# A nanobody against a UPF0033 domain-containing protein

Target, a UPF0033 domain-containing protein: MKVEVCEVGLGRYKLEILGLPCPYPTLYTIKTLEEIREGEVLEVIFDNQPSTKTIQEAVIKRGHEVLSVERLNEALWRIVIKKTSPRK

Starting nanobody (both chains numbered sequentially): QVQLQESGGGLVQAGGSLRLSCAASGSISGFLFMGWYRQAPGKEREFVAAIFSSGITDYADSVKGRFTISRDNAKNTVYLQMNSLKPEDTAVYYCAVLDDGPPLDFYWGQGTQVTVSS

All structures and outcomes here are computed predictions, with no binding measurements behind them.

## 1. F106E

The binder's F106, in CDR3, rested against target P23. Applied to this binder, F106E was predicted to be detrimental to binding. The variant could not be placed reliably, perhaps because a charged side chain was a poor substitute for a ring against proline. The starting design remained the template.

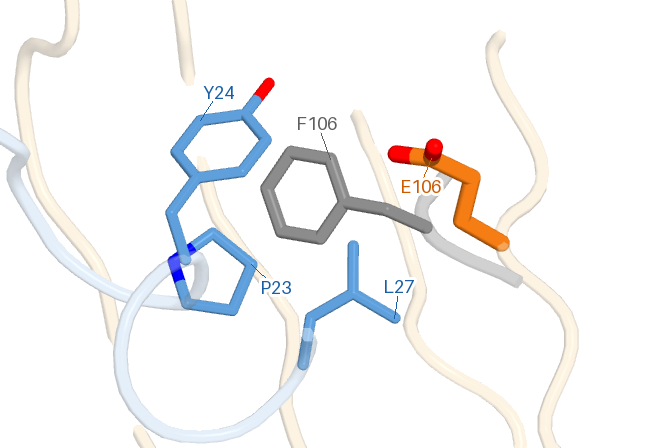
F106E near target P23, Y24 and L27, with the old side chain gray, the new one orange and target residues blue. Each close-up shows one of several predicted models, with close polar atoms joined by dashes; a bond that most other predictions lack is treated as absent in the text.

## 2. G30S

The binder's G30, in CDR1, had no lasting contact with the target. G30S yielded a tighter predicted binder and became part of the template. The serine only grazed target K61, while binder L98 gained contact with target L27. So faint a touch hardly explained the gain; replacing flexible glycine may have steadied the loop.

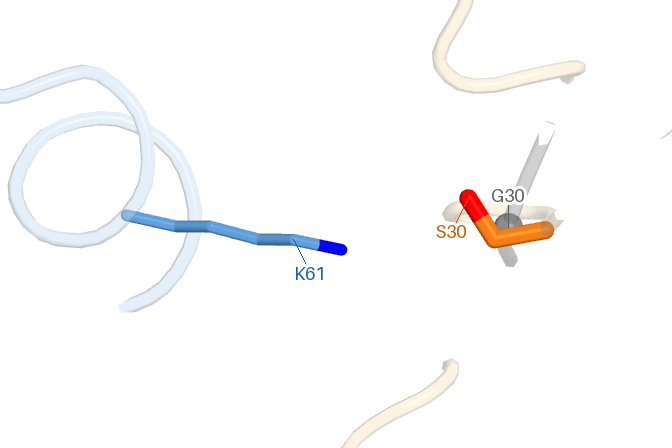
G30S near target K61.

## 3. F106E

In the new template, binder F106 lay against both P23 and Y24 of the target. With F106E made again, modelled recognition deteriorated sharply. No dependable complex emerged, suggesting that this template also relied on the ring's nonpolar contact.

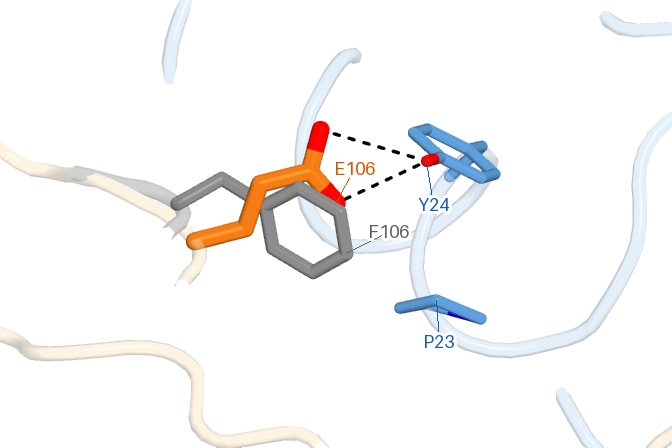
F106E near target P23 and Y24.

## 4. L98F

The binder's L98, in CDR3, sat against target P23 and L27. With L98F, the binder was predicted to hold the target far less firmly. Its placement became uncertain. Phenylalanine kept the hydrophobic character, so the larger, stiffer ring may have fitted poorly among this template's other side chains.

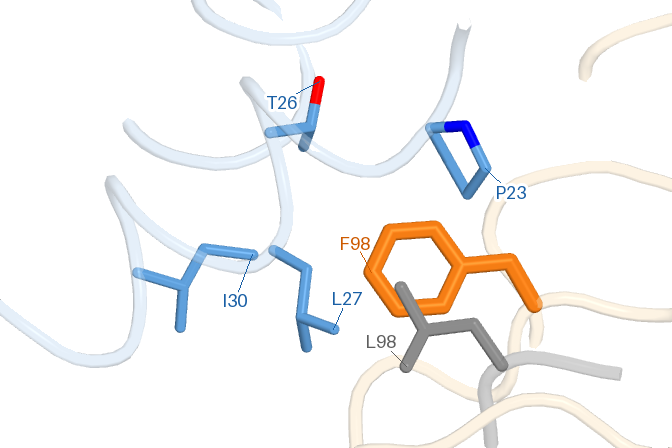
L98F near target P23, T26, L27 and I30.

## 5. I56T and L98F

Binder I56, in CDR2, leaned on target K53 and T54, and binder L98 on target P23 and L27. Once I56T and L98F were in the sequence, predicted affinity was much lower. The binding mode was again unresolved: the smaller, polar threonine did not rescue L98F.

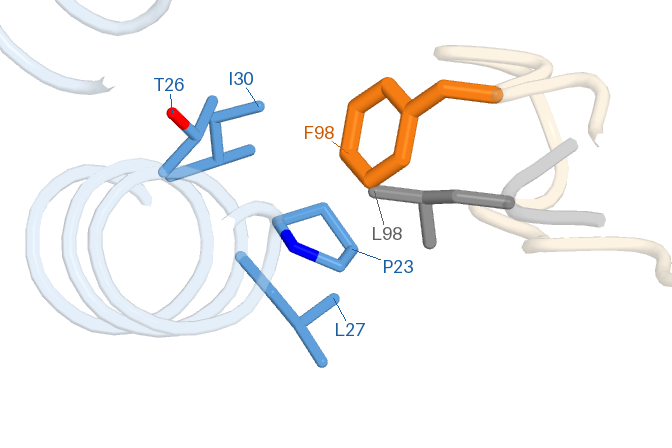
L98F near target P23, T26, L27 and I30.

## 6. F52Y, I56L and L104I

In CDR2, binder F52 covered target C22, P23 and T54, while I56 met target K53 and T54. In CDR3, L104 lay along the target's helical L27, I30 and K31, with a backbone hydrogen bond to K31. Together, F52Y, I56L and L104I were predicted to be highly detrimental. No reliable arrangement was found. An added hydroxyl or altered branching could have spoiled a close fit, but their effects could not be separated.

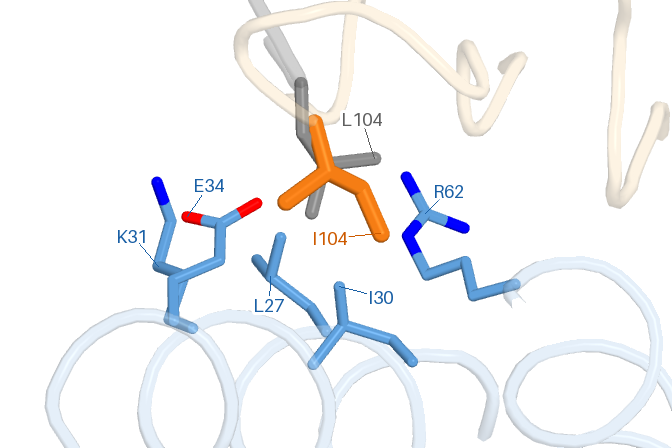
L104I near target L27, I30, K31, E34 and R62.

## 7. S54G, L98Y and D100E

Binder S54, in CDR2, hydrogen-bonded to target E57, and L98 touched target P23 and L27. Binder D100, in CDR3, formed salt bridges with target K61 and R62, plus a backbone hydrogen bond to R62. S54G, L98Y and D100E yielded a far looser predicted binder, without a settled orientation. Glycine removed a hydroxyl, tyrosine added bulk and glutamate extended the charge's reach; any of these might have been responsible.

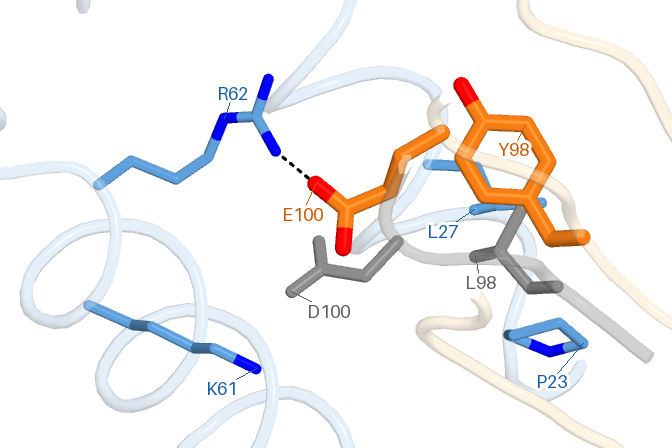
D100E and L98Y near target P23, L27, K61 and R62.

## 8. L32E and L104Q

Binder L32, in CDR1, contacted target A58, and L104 lay along target L27, I30 and K31. When L32E and L104Q were made, computed recognition deteriorated greatly. The complex was poorly defined, plausibly because both mutations put polar groups against largely nonpolar surface.

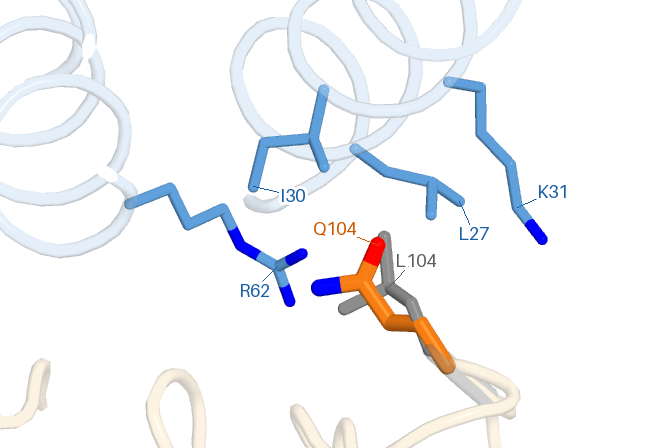
L104Q near target L27, I30, K31 and R62, with the variant laid onto the template's pose.

## 9. S54Y, L98I and D100N

Binder S54 bonded to target E57, L98 met target P23 and L27, and D100 paired with target K61 and R62. With S54Y, L98I and D100N, the modelled binder held the target far less firmly.

Its position shifted. Y54 lay against target K61 and R62 and hydrogen-bonded to both, I98 kept the leucine's partners, and N100 hydrogen-bonded to target K31. Binder F52 and I56 picked up target T26 and E57, respectively, but binder L32, F33 and F47 lost target A58, C22 and P21. The new contacts apparently did not repay the lost salt bridges and packing.

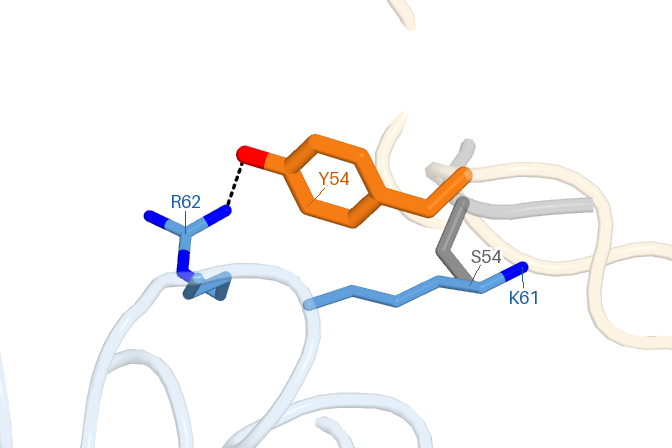
S54Y near target K61 and R62, with the old binder laid onto the new pose.

## 10. L98I and D100T

Binder L98 rested on target P23 and L27, and D100 engaged the target's basic K61 and R62. Once L98I and D100T were present, expected affinity was much lower. The model gave no trustworthy placement. Loss of the negative charge was a plausible cause, although L98I was never tested alone.

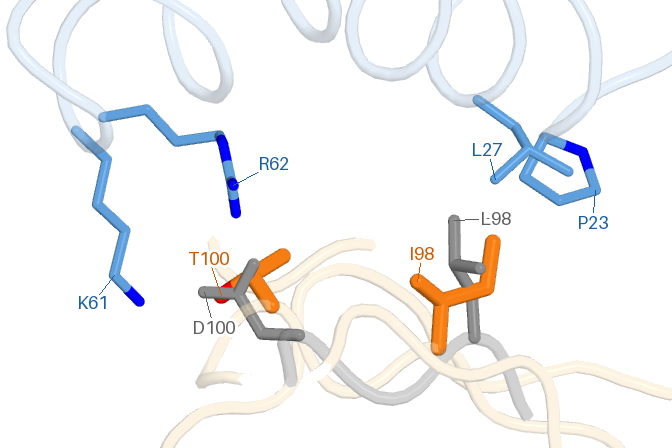
D100T and L98I near target P23, L27, K61 and R62.

## 11. F52H and D100P

Binder F52 covered target C22, P23 and T54, while D100 bridged to target K61 and R62. Applied to the template, F52H and D100P were predicted to be very detrimental, leaving the complex unresolved. Histidine's more polar ring may have suited the patch less well, while proline removed a charge and constrained the backbone.

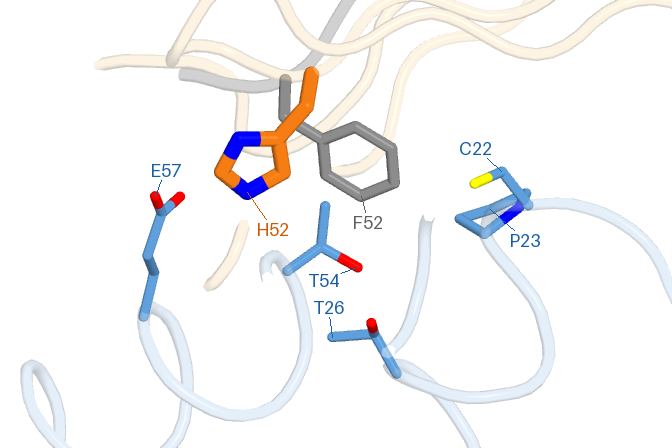
F52H near target C22, P23, T26, T54 and E57.

## 12. F33S and F106E

Binder F33, in CDR1, pressed on target C22 and P23, and F106 on target P23 and Y24. F33S and F106E yielded a tighter predicted binder, which became the template.

S33 kept contact with target P23, while E106 lay against target Y24 and hydrogen-bonded to it. Binder Y37, A50 and F52 gained target Y24, C22 and T26, respectively; binder L32 lost target A58, and binder F47 lost target C22. Since F106E alone had fared badly on the same template, F33S made the difference in its presence. Removing that ring may have let the target settle where glutamate could reach the tyrosine.

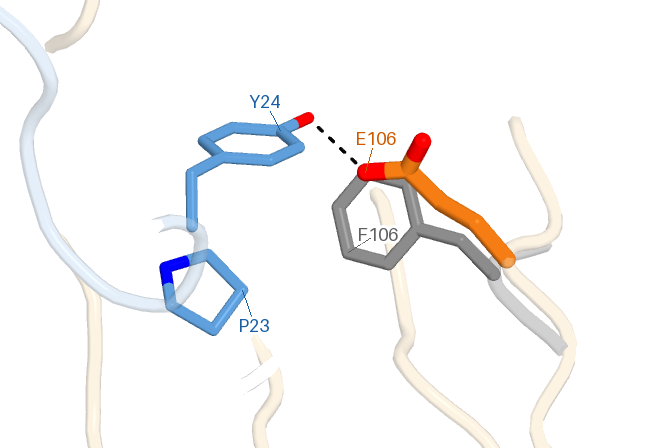
F106E near target P23 and Y24.

## 13. F52Y, S54Y and T57S

Binder F52 now spanned target C22, P23, T26 and T54. Binder S54 bonded to target E57, and binder T57 just brushed target P50. With F52Y, S54Y and T57S made in CDR2, predicted recognition deteriorated steeply. No convincing complex formed in the model, perhaps because the tyrosines crowded the loop's contact surface.

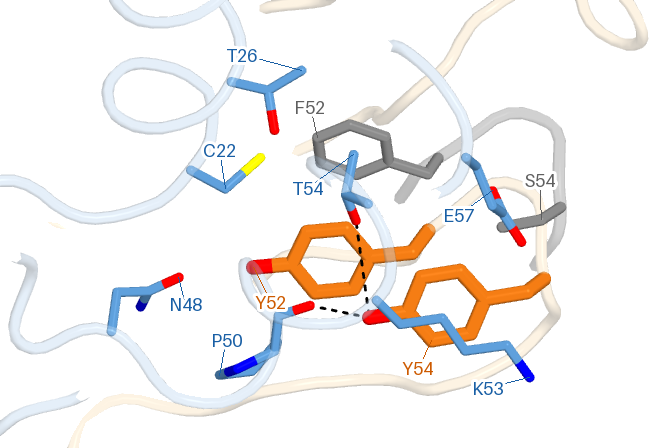
F52Y and S54Y near target C22, T26, P50, T54 and E57.

## 14. F52H and S54H

Binder F52 covered the patch around target C22 and P23, and S54 hydrogen-bonded to target E57. With F52H and S54H, the binder was expected to hold the target much less firmly. Its orientation was uncertain. Histidine may have been too polar at the first position, too large at the second, or both.

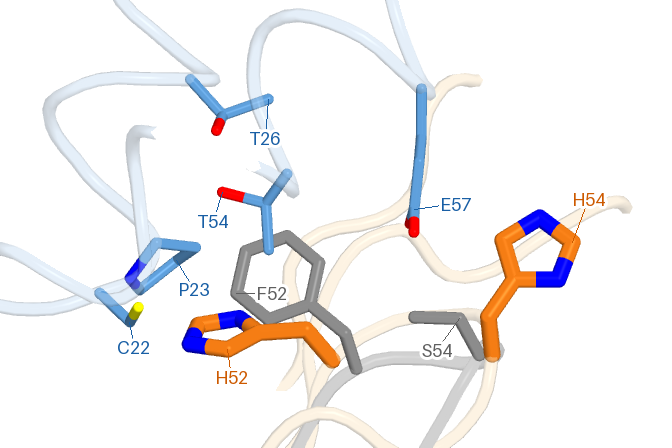
F52H and S54H near target C22, P23, T26, T54 and E57, with the variant laid onto the template's pose.

## 15. F52M, T57W and D100S

Binder F52 sat on target C22, P23, T26 and T54, T57 skimmed target P50, and D100 paired with target K61 and R62. Once F52M, T57W and D100S were introduced, computed affinity was far lower, with no reliable binding mode. The lost ring, added bulk and missing charge were all possible causes.

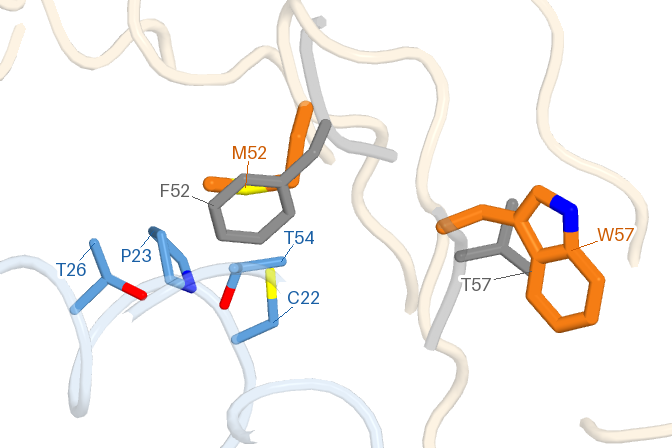
F52M and T57W near target C22, P23, T26 and T54.

## 16. I56T, L98F and L104F

Binder I56 contacted target P50, K53 and T54, L98 met target P23 and L27, and L104 lay along target L27, I30 and K31, its backbone bonded to K31. Applied to this template, I56T, L98F and L104F were predicted to be highly beneficial, and all were kept.

T56 retained target K53 and T54 and added a hydrogen bond to target E57. F98 rested on target P23 and Y24. F104 lost the backbone bond but extended its packing to target E34. Binder L32 gained target T26, L27 and I30, while binder S33, Y37 and A50 lost their packing on target P23, Y24 and C22, respectively.

I56T with L98F had fared badly in step 5. The reversal could have come from L104F, from room opened by F33S and F106E, or from both.

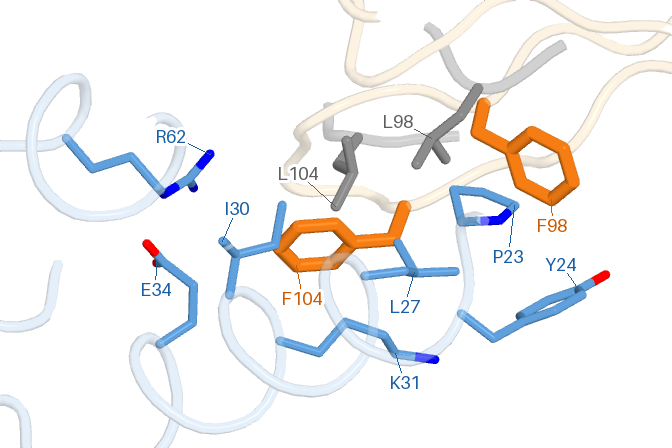
L104F and L98F near target P23, Y24, L27, I30, K31, E34 and R62.

## What the target wants from a binder

The best design carried G30S, F33S, I56T, L98F, L104F and F106E. It was predicted to bind far better than the start, through a confidently modelled interface.

Its sequence: QVQLQESGGGLVQAGGSLRLSCAASGSISSFLSMGWYRQAPGKEREFVAAIFSSGTTDYADSVKGRFTISRDNAKNTVYLQMNSLKPEDTAVYYCAVFDDGPPFDEYWGQGTQVTVSS

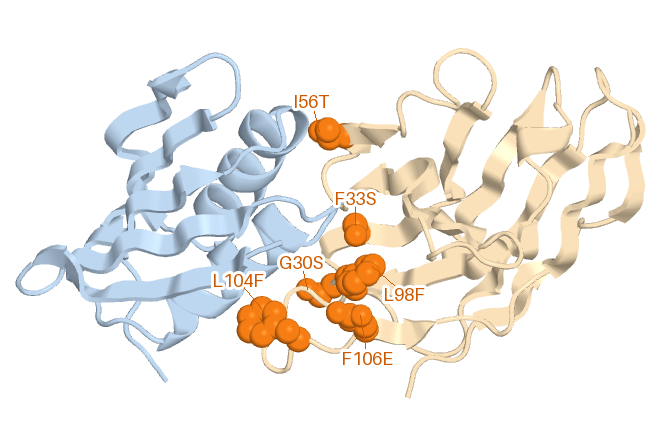
The final complex, with the target pale blue, the binder pale orange and side chains that differ from the start as orange spheres.

The predictions favored hydrophobic cover over the target's P21–P23 loop and adjoining helix. Binder F47, F52 and F98 covered the loop, framework Y37 hydrogen-bonded to the backbone of target C22, and binder L32 and F104 shared target L27 and I30.

Polar target residues were matched with polar partners: small hydroxyl side chains at binder positions 53, 54 and 56 for target K61 and E57, aspartate at 100 for the K61–R62 pair, and glutamate at 106 for target Y24.

The predictions argued against replacing binder F52, S54 or D100, or making 32 and 104 polar, although those mutations were only tried in combinations. They also argued against judging a side chain apart from its neighbors: E106 and F98 each lowered predicted binding alone, and were favored only in designs carrying the small S33.